# Reshaping a nanobody's interface with glutaredoxin

The starting design is a nanobody that meets glutaredoxin, a small redox protein, with all three CDR loops and a little framework.

Target sequence: MSIQQRIQEQISSDRIVLYMKGNKTFPMCGFSAQVVNLFKQLDLDYKDYNILEDFELREGIKAFSDWPTIPQLYVAGEFIGGCDIIMDMHQSGELEDKLSSMS

Starting nanobody: EVQVVESGGGLVQPGGSLRLSCAASGFSSSVRVIMVGWYRQAPGNQHERVAIIYPNGLTRYPDSVKGRFTISRDNAKNTGYLQMNSLKSEDTAVYYCATDLVSSDDDPERYWGQGTQVTVSS

Backbone model:
Amino acid sequence: MSIQQRIQEQISSDRIVLYMKGNKTFPMCGFSAQVVNLFKQLDLDYKDYNILEDFELREGIKAFSDWPTIPQLYVAGEFIGGCDIIMDMHQSGELEDKLSSMS
Amino acid sequence: EVQVVESGGGLVQPGGSLRLSCAASGFSSSVRVIMVGWYRQAPGNQHERVAIIYPNGLTRYPDSVKGRFTISRDNAKNTGYLQMNSLKSEDTAVYYCATDLVSSDDDPERYWGQGTQVTVSS
Repeated sequence: MSIQQRIQEQISSDRIVLYMKGNKTFPMCGFSAQVVNLFKQLDLDYKDYNILEDFELREGIKAFSDWPTIPQLYVAGEFIGGCDIIMDMHQSGELEDKLSSMS
Repeated sequence: EVQVVESGGGLVQPGGSLRLSCAASGFSSSVRVIMVGWYRQAPGNQHERVAIIYPNGLTRYPDSVKGRFTISRDNAKNTGYLQMNSLKSEDTAVYYCATDLVSSDDDPERYWGQGTQVTVSS
């Protein structure tokens, strides 16, 4: 199975998926930690993938989204953005709307 | 050495327009400019982000400037632009450009310009 197929299956298997450095218990960079802390404040249930454990995933996710930074958020199979976009959408309330959407 | 340089500020009458430029340089071709943002600070106020453009072309603006300001970028020149139309006295501020650069480590690093003054006054 190609890395692109694996990523597609991952983002299809859970509604909210975060690719990050470390895991939700032990984030390993400041950007990943900021997202994890926000999601904890929101009491959000999500699936995390630690790209530090998997070089193929680390490079593959950046190619998949055409986005060169970690973390990366996916909601309902759609790429949302990295740390800065997530924080912007939270400040505007758009993130909470997206996360609660039934569609 | 990474440098971020703003230009295009000045004095303009209410209702007028200005175009700011933000040029990033001093890094190898393997480094990508992934974000360009414009921030402003008036005396006595905290800074406010007024525009941001991401690698995928997504842009965001606060309500205070939405519809009047447009951010764009020229990736070949590593340059961002802020078109400011229908300027108001409350737009008077020092405008700062921020750029995020990324190399092989997939973490961005932010660099700031020194600022350019925009004054909207009759």

Residues are numbered sequentially along each chain, not by an antibody scheme. Every structure and outcome here comes from computational prediction, not from an experiment.

In the middle of the site, binder Arg32, Ile34 and Val102 rest on target Pro68, while binder Tyr54, Pro55 and Asn56 gather around target Trp67. To one side, CDR3 brings Asp105, Asp106 and Asp107 toward the target's basic patch of Lys21, Arg58 and Lys62. The other side is acidic: binder Arg49, Arg60 and Arg110 pair with target Asp88, Glu94 and Asp84, respectively.

Each design is built on, and compared with, the best so far, called the reference.

## Design 1: I34F + P108D

I34F + P108D is a poorer predicted binder. In the reference, Ile34 in CDR1 touches target Pro68, and Pro108 in CDR3 lies against target Phe31 and Thr69. A larger ring may crowd the first spot, and a carboxylate may suit the second poorly, but the model cannot place this design reliably.

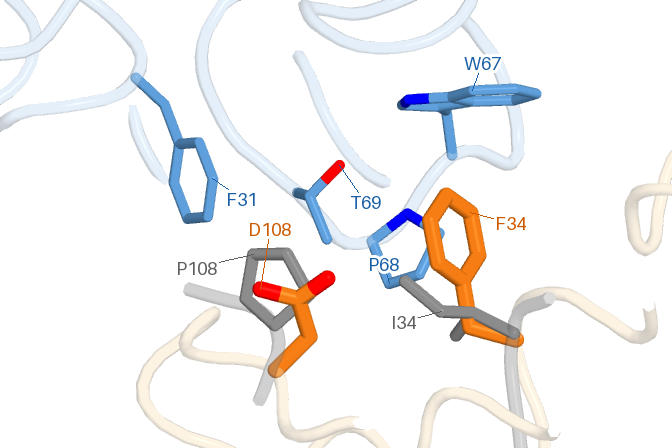
I34F + P108D, with old side chains in gray, new ones in orange, and target Phe31, Trp67, Pro68 and Thr69 in blue. Each close-up shows one of several predicted models, with close polar atoms joined by dashes; the text follows the consensus of the predictions, so the two can differ.

## Design 2: D105W + D106W

D105W + D106W is predicted to weaken binding greatly. Binder Asp105 hydrogen-bonds through its backbone to target Lys21, while Asp106 forms salt bridges across the basic patch and a backbone hydrogen bond with target Ile70. No dependable pose emerges, but replacing small anions with bulky neutral rings plausibly spoils that charge match.

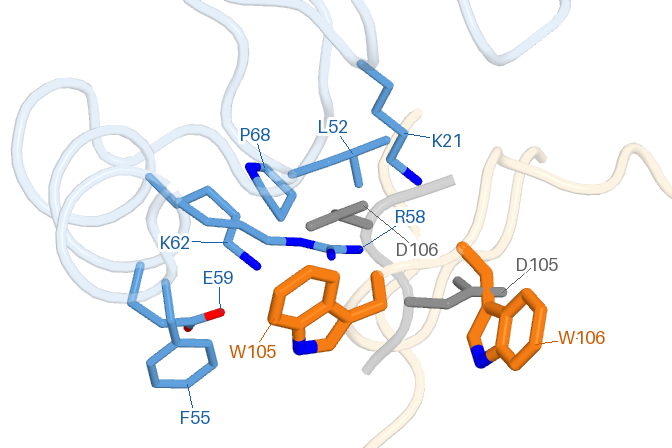
D105W + D106W laid onto the reference pose, near target Lys21, Arg58, Glu59 and Lys62.

## Design 3: P55I + D106Y + D107Q

With P55I + D106Y + D107Q, the nanobody is a poorer predicted binder. Isoleucine replaces the CDR2 proline against target Trp67. In CDR3, neutral side chains cannot reproduce the salt bridges of Asp106, or that of Asp107 with target Lys21. Lost charge is a reasonable suspect, though the new arrangement is uncertain.

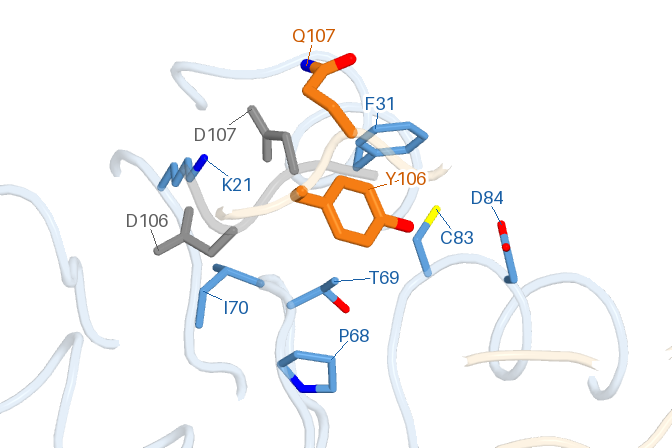
D106Y + D107Q, shown with target Lys21, Phe31, Thr69 and Ile70.

## Design 4: D105Y + D107W

D105Y + D107W makes a much poorer predicted binder. Binder Asp106 survives, but both its neighbors turn aromatic, including the Asp107 that pairs with target Lys21 and leans on Phe31. The pose is unresolved, so lost charge and added bulk remain equally possible causes. Keeping Asp106 is evidently not sufficient.

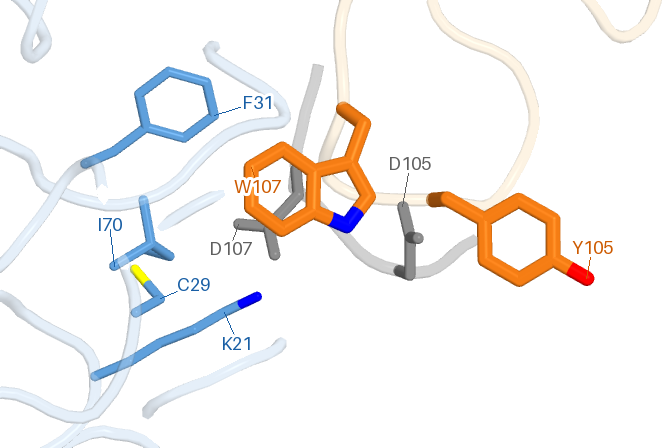
D105Y + D107W, shown with target Lys21, Cys29, Phe31 and Ile70.

## Design 5: R32L + Y54I + D106F

R32L + Y54I + D106F is predicted to weaken binding sharply. Every CDR is altered. In the reference, binder Arg32 touches target Pro68, and binder Tyr54 spans target Trp67, Asp84 and Ile85 while hydrogen-bonding to Asp88. Isoleucine lacks that reach and hydroxyl, and Phe106 offers the basic patch no charge. Without a trustworthy pose, the blame cannot be divided.

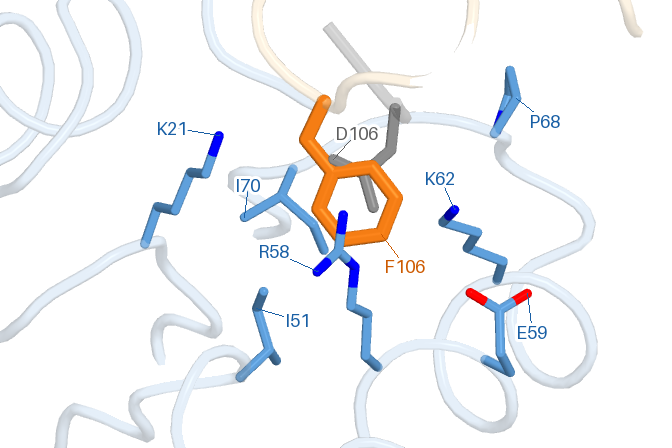
D106F, shown with target Lys21, Arg58, Lys62 and Ile70.

## Design 6: P55W + P108R

P55W + P108R is a much better predicted binder. Where Pro55 only rests on target Trp67, Trp55 keeps that packing and adds hydrogen bonding to target Asp66, including its backbone. In CDR3, Arg108 exchanges proline's contact with target Phe31 and Thr69 for a salt bridge with Asp84. Both changes put hydrogen-bond donors near acidic residues, and either could drive the gain.

Other binder residues adjust. Arg32 gains a hydrogen bond to the backbone of target Asp66, Ile34 reaches target Trp67, and Arg60 loses its bond to target Ser92. Asp105 now forms salt bridges across the basic patch, while Asp107 has no steady partner. Both changes carry forward into the new reference.

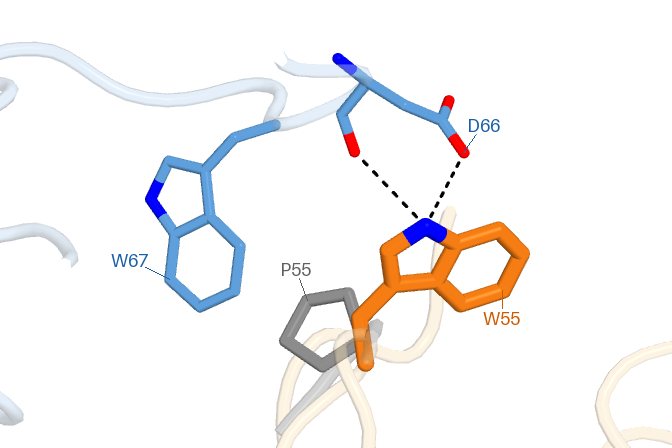
P55W beside target Asp66 and Trp67.

## Design 7: N56M + D105Q + R108N

N56M + D105Q + R108N is predicted to weaken binding. Met56 in CDR2 keeps contact with target Trp67 and adds Ile85. However, Gln105 retains only its backbone hydrogen bond to target Lys21, and Asn108 merely grazes the Asp84 that arginine pairs with. The lost salt bridges seem to outweigh the extra packing, even though binder Asp106 picks up target Lys62.

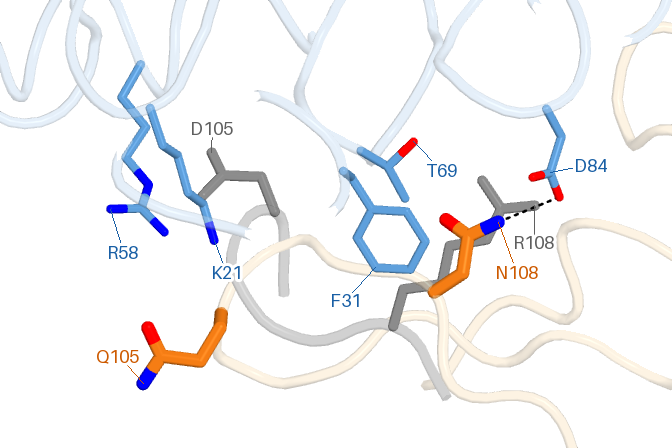
D105Q + R108N, with the old binder laid onto the new pose, near target Lys21, Phe31, Arg58 and Asp84.

## Design 8: R32I + D107E

R32I + D107E gives a much poorer predicted binder. Ile32 still touches target Pro68, but cannot make arginine's salt bridge and hydrogen bond to Asp66. Binder position 107 has no lasting contact with either side chain, which points tentatively toward the CDR1 change. CDR3 also slips, with Val102 leaving target Pro68 and Asp105 losing its backbone bond to target Lys21.

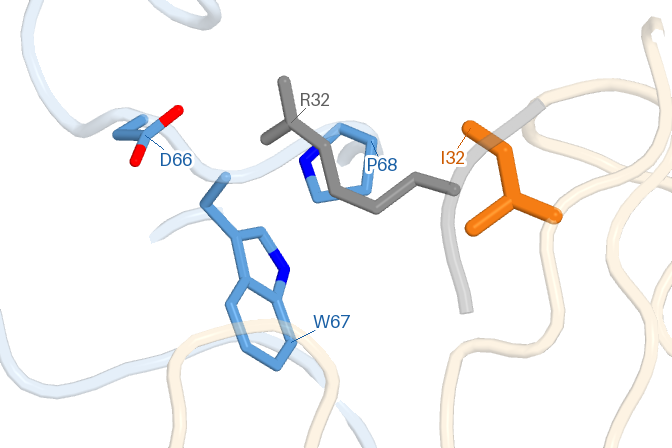
R32I beside target Asp66, Trp67 and Pro68.

## Design 9: N56D + D105E

N56D + D105E is predicted to weaken binding substantially. Both changes look mild, but the first puts a charge where binder Asn56 lies against target Trp67, and the second lengthens an acid already fitted to the basic patch. Either might disturb the fit, though the model finds no convincing placement to show how.

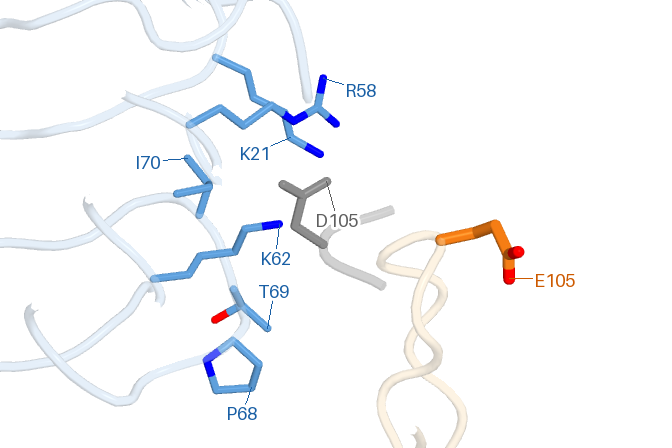
D105E laid onto the reference pose, near target Lys21, Arg58, Lys62 and Ile70.

## Design 10: I34Y + V36F + R108P

I34Y + V36F + R108P is a far poorer predicted binder. Tyr34 adds a hydrogen bond to target Trp67 and packing on Thr69, while position 36 stays out of steady contact. The restored Pro108 returns to target Phe31 and Thr69, giving up the Asp84 salt bridge. Binder Arg32 also loses its bonds to target Asp66, and Tyr54 switches its hydrogen bond from target Asp88 to Asp84. The larger residue at 34 may gain its contacts at its neighbors' expense.

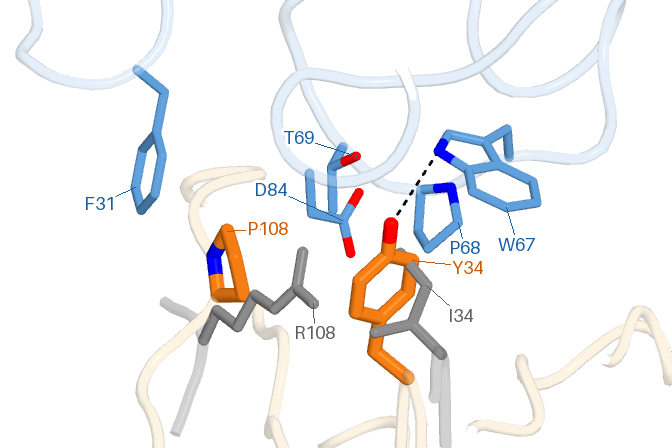
I34Y + R108P, shown with target Phe31, Trp67, Thr69 and Asp84.

## Design 11: I34Y + W55P

I34Y + W55P is also predicted to weaken binding greatly. Tyr34 again spreads over target Trp67, Pro68 and Thr69, this time hydrogen-bonding to Asp84. Pro55 still packs, but has no donor for target Asp66, and binder Asp105 loses its salt bridges to target Lys21 and Arg58. Both Tyr34 designs undo part of design 6, so tyrosine's effect cannot be separated from the reversions.

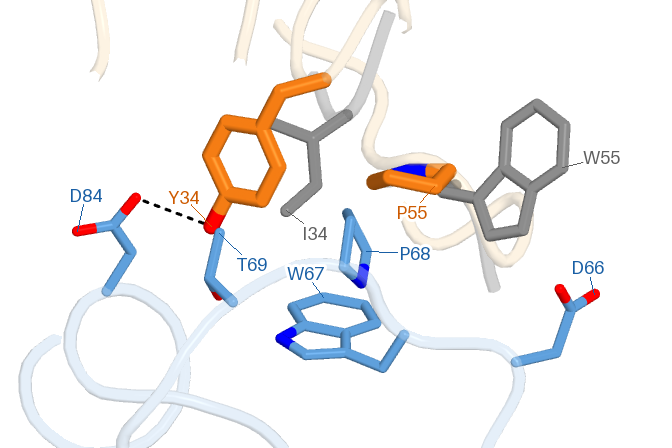
I34Y + W55P, shown with target Asp66, Trp67, Pro68 and Asp84.

## Design 12: W55F + R60H + D105W

W55F + R60H + D105W yields a much poorer predicted binder. Its pose is unreliable, but each change threatens a polar contact. Phe55 lacks tryptophan's ring NH for target Asp66. His60 is shorter than the arginine that pairs with target Glu94, and is usually neutral. Trp105 takes an acid away from the basic patch.

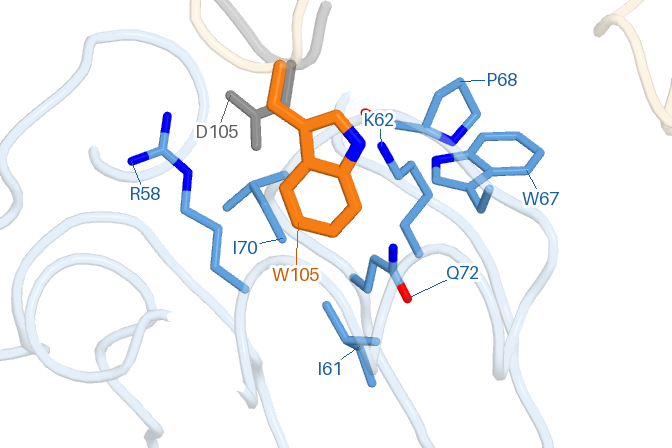
D105W, shown with target Arg58, Lys62, Trp67 and Ile70.

## Design 13: S104N + D105Q + R108N

S104N + D105Q + R108N is predicted to weaken binding. Position 104 in CDR3 has little contact before or after. Gln105 and Asn108 only brush the target, where Asp105 and Arg108 form salt bridges. The result echoes design 7 and suggests that neutral amides are poor substitutes for this pair of charges.

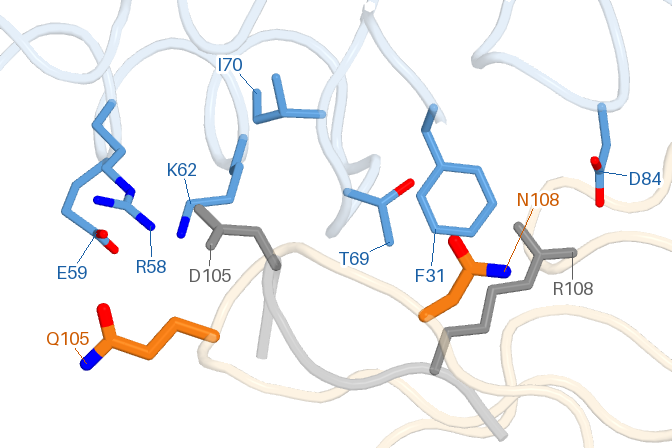
D105Q + R108N, shown with target Phe31, Arg58, Lys62 and Asp84.

## Design 14: I34L + M35G + D107E

I34L + M35G + D107E is a better predicted binder. Leu34 keeps target Trp67 and Pro68 and extends to Thr69 without an aromatic ring's bulk. Position 35 has no steady target contact, so any effect of glycine is probably indirect. Glu107, unlike the aspartate it replaces, forms a salt bridge with target Lys21 and lies against Cys29 and Phe31.

Binder Asp105 gives up its salt bridges and holds target Lys21 and Arg58 through backbone hydrogen bonds, leaving Asp106 paired with target Arg58 and Lys62. Binder Arg32 loses its hydrogen bond to target Asp66, so that bond appears dispensable. Since D107E makes no steady contact in design 8, its extra reach seems useful only in some surroundings. This design becomes the reference, with all three changes kept.

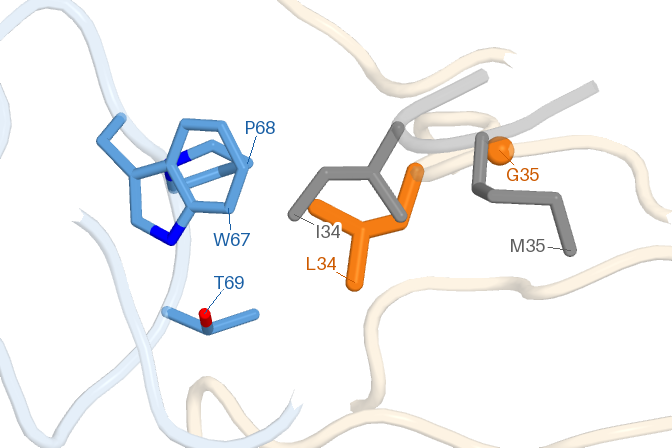
I34L + M35G, shown with target Trp67, Pro68 and Thr69.

## Design 15: W55R + E107D + R108E

With W55R + E107D + R108E, the design is a poorer predicted binder. Arg55 preserves tryptophan's contacts and even adds a salt bridge to target Asp66. The shorter Asp107 still pairs with target Lys21 but loses its packing, and Glu108 puts a negative charge beside target Asp84. Turning that attraction into repulsion is a likely cost, though it is not tested alone.

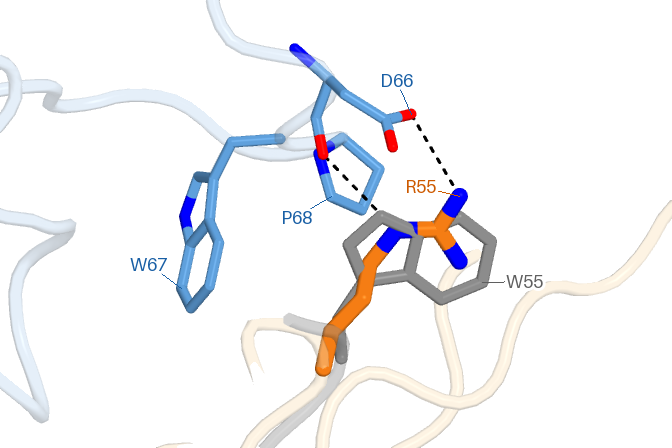
W55R beside target Asp66, Trp67 and Pro68.

## Design 16: Y54F + W55M + D106S

Y54F + W55M + D106S is predicted to weaken binding severely. Phe54 loses the hydrogen bond to target Asp88 and touches only Ile85. Met55 keeps its packing but drops the bond to target Asp66. Ser106 hydrogen-bonds to target Lys21 in place of aspartate's links to Arg58, Lys62 and Ile70. Binder Asp105 regains salt bridges in the basic patch, apparently without making up the difference.

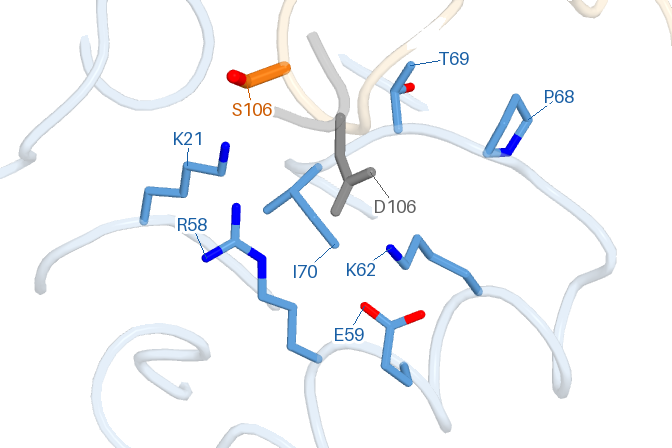
D106S, shown with target Lys21, Arg58, Lys62 and Ile70.

## The final design: I34L + M35G + P55W + D107E + P108R

Design 14 is the best overall. It is a much better predicted binder than the start, and its modelled interface is moderately confident.

Final sequence: EVQVVESGGGLVQPGGSLRLSCAASGFSSSVRVLGVGWYRQAPGNQHERVAIIYWNGLTRYPDSVKGRFTISRDNAKNTGYLQMNSLKSEDTAVYYCATDLVSSDDERERYWGQGTQVTVSS

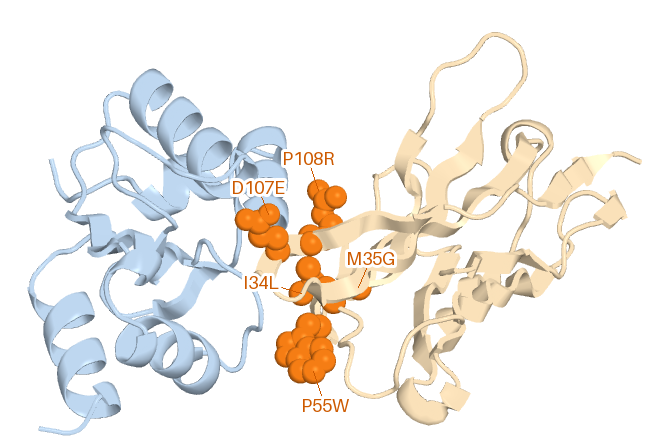
The final complex, with the target in pale blue, the binder in pale orange and side chains that differ from the start as orange spheres.

## What this target wants from a binder

The changes always come in groups, so lessons about single positions are inferences. At the center, the predictions favor close packing on target Trp67, Pro68 and Thr69, supplied by aliphatic Leu34 and Val102 and aromatic Tyr54 and Trp55. Those rings also donate hydrogen bonds, Tyr54 to target Asp88 and Trp55 to the backbone of target Asp66.

On the flanks, they favor complementary charge. The basic patch suits an acidic CDR3, with short aspartates at 105 and 106 and, alongside Leu34 and Gly35, a glutamate at 107 that reaches target Lys21 and Phe31. The acidic side suits arginine, with binder Arg108 facing target Asp84 and binder Arg49 and Arg60 facing target Asp88 and Glu94.

The predictions disfavor designs that put aromatic or neutral residues at 105 to 107, an acid at 56 or 108, an aromatic ring at 34, or an aliphatic residue in place of Arg32. The same goes for removing the donors at 54 and 55. Extra contact at one position is no guarantee of improvement, so judge each change by what happens across the whole interface.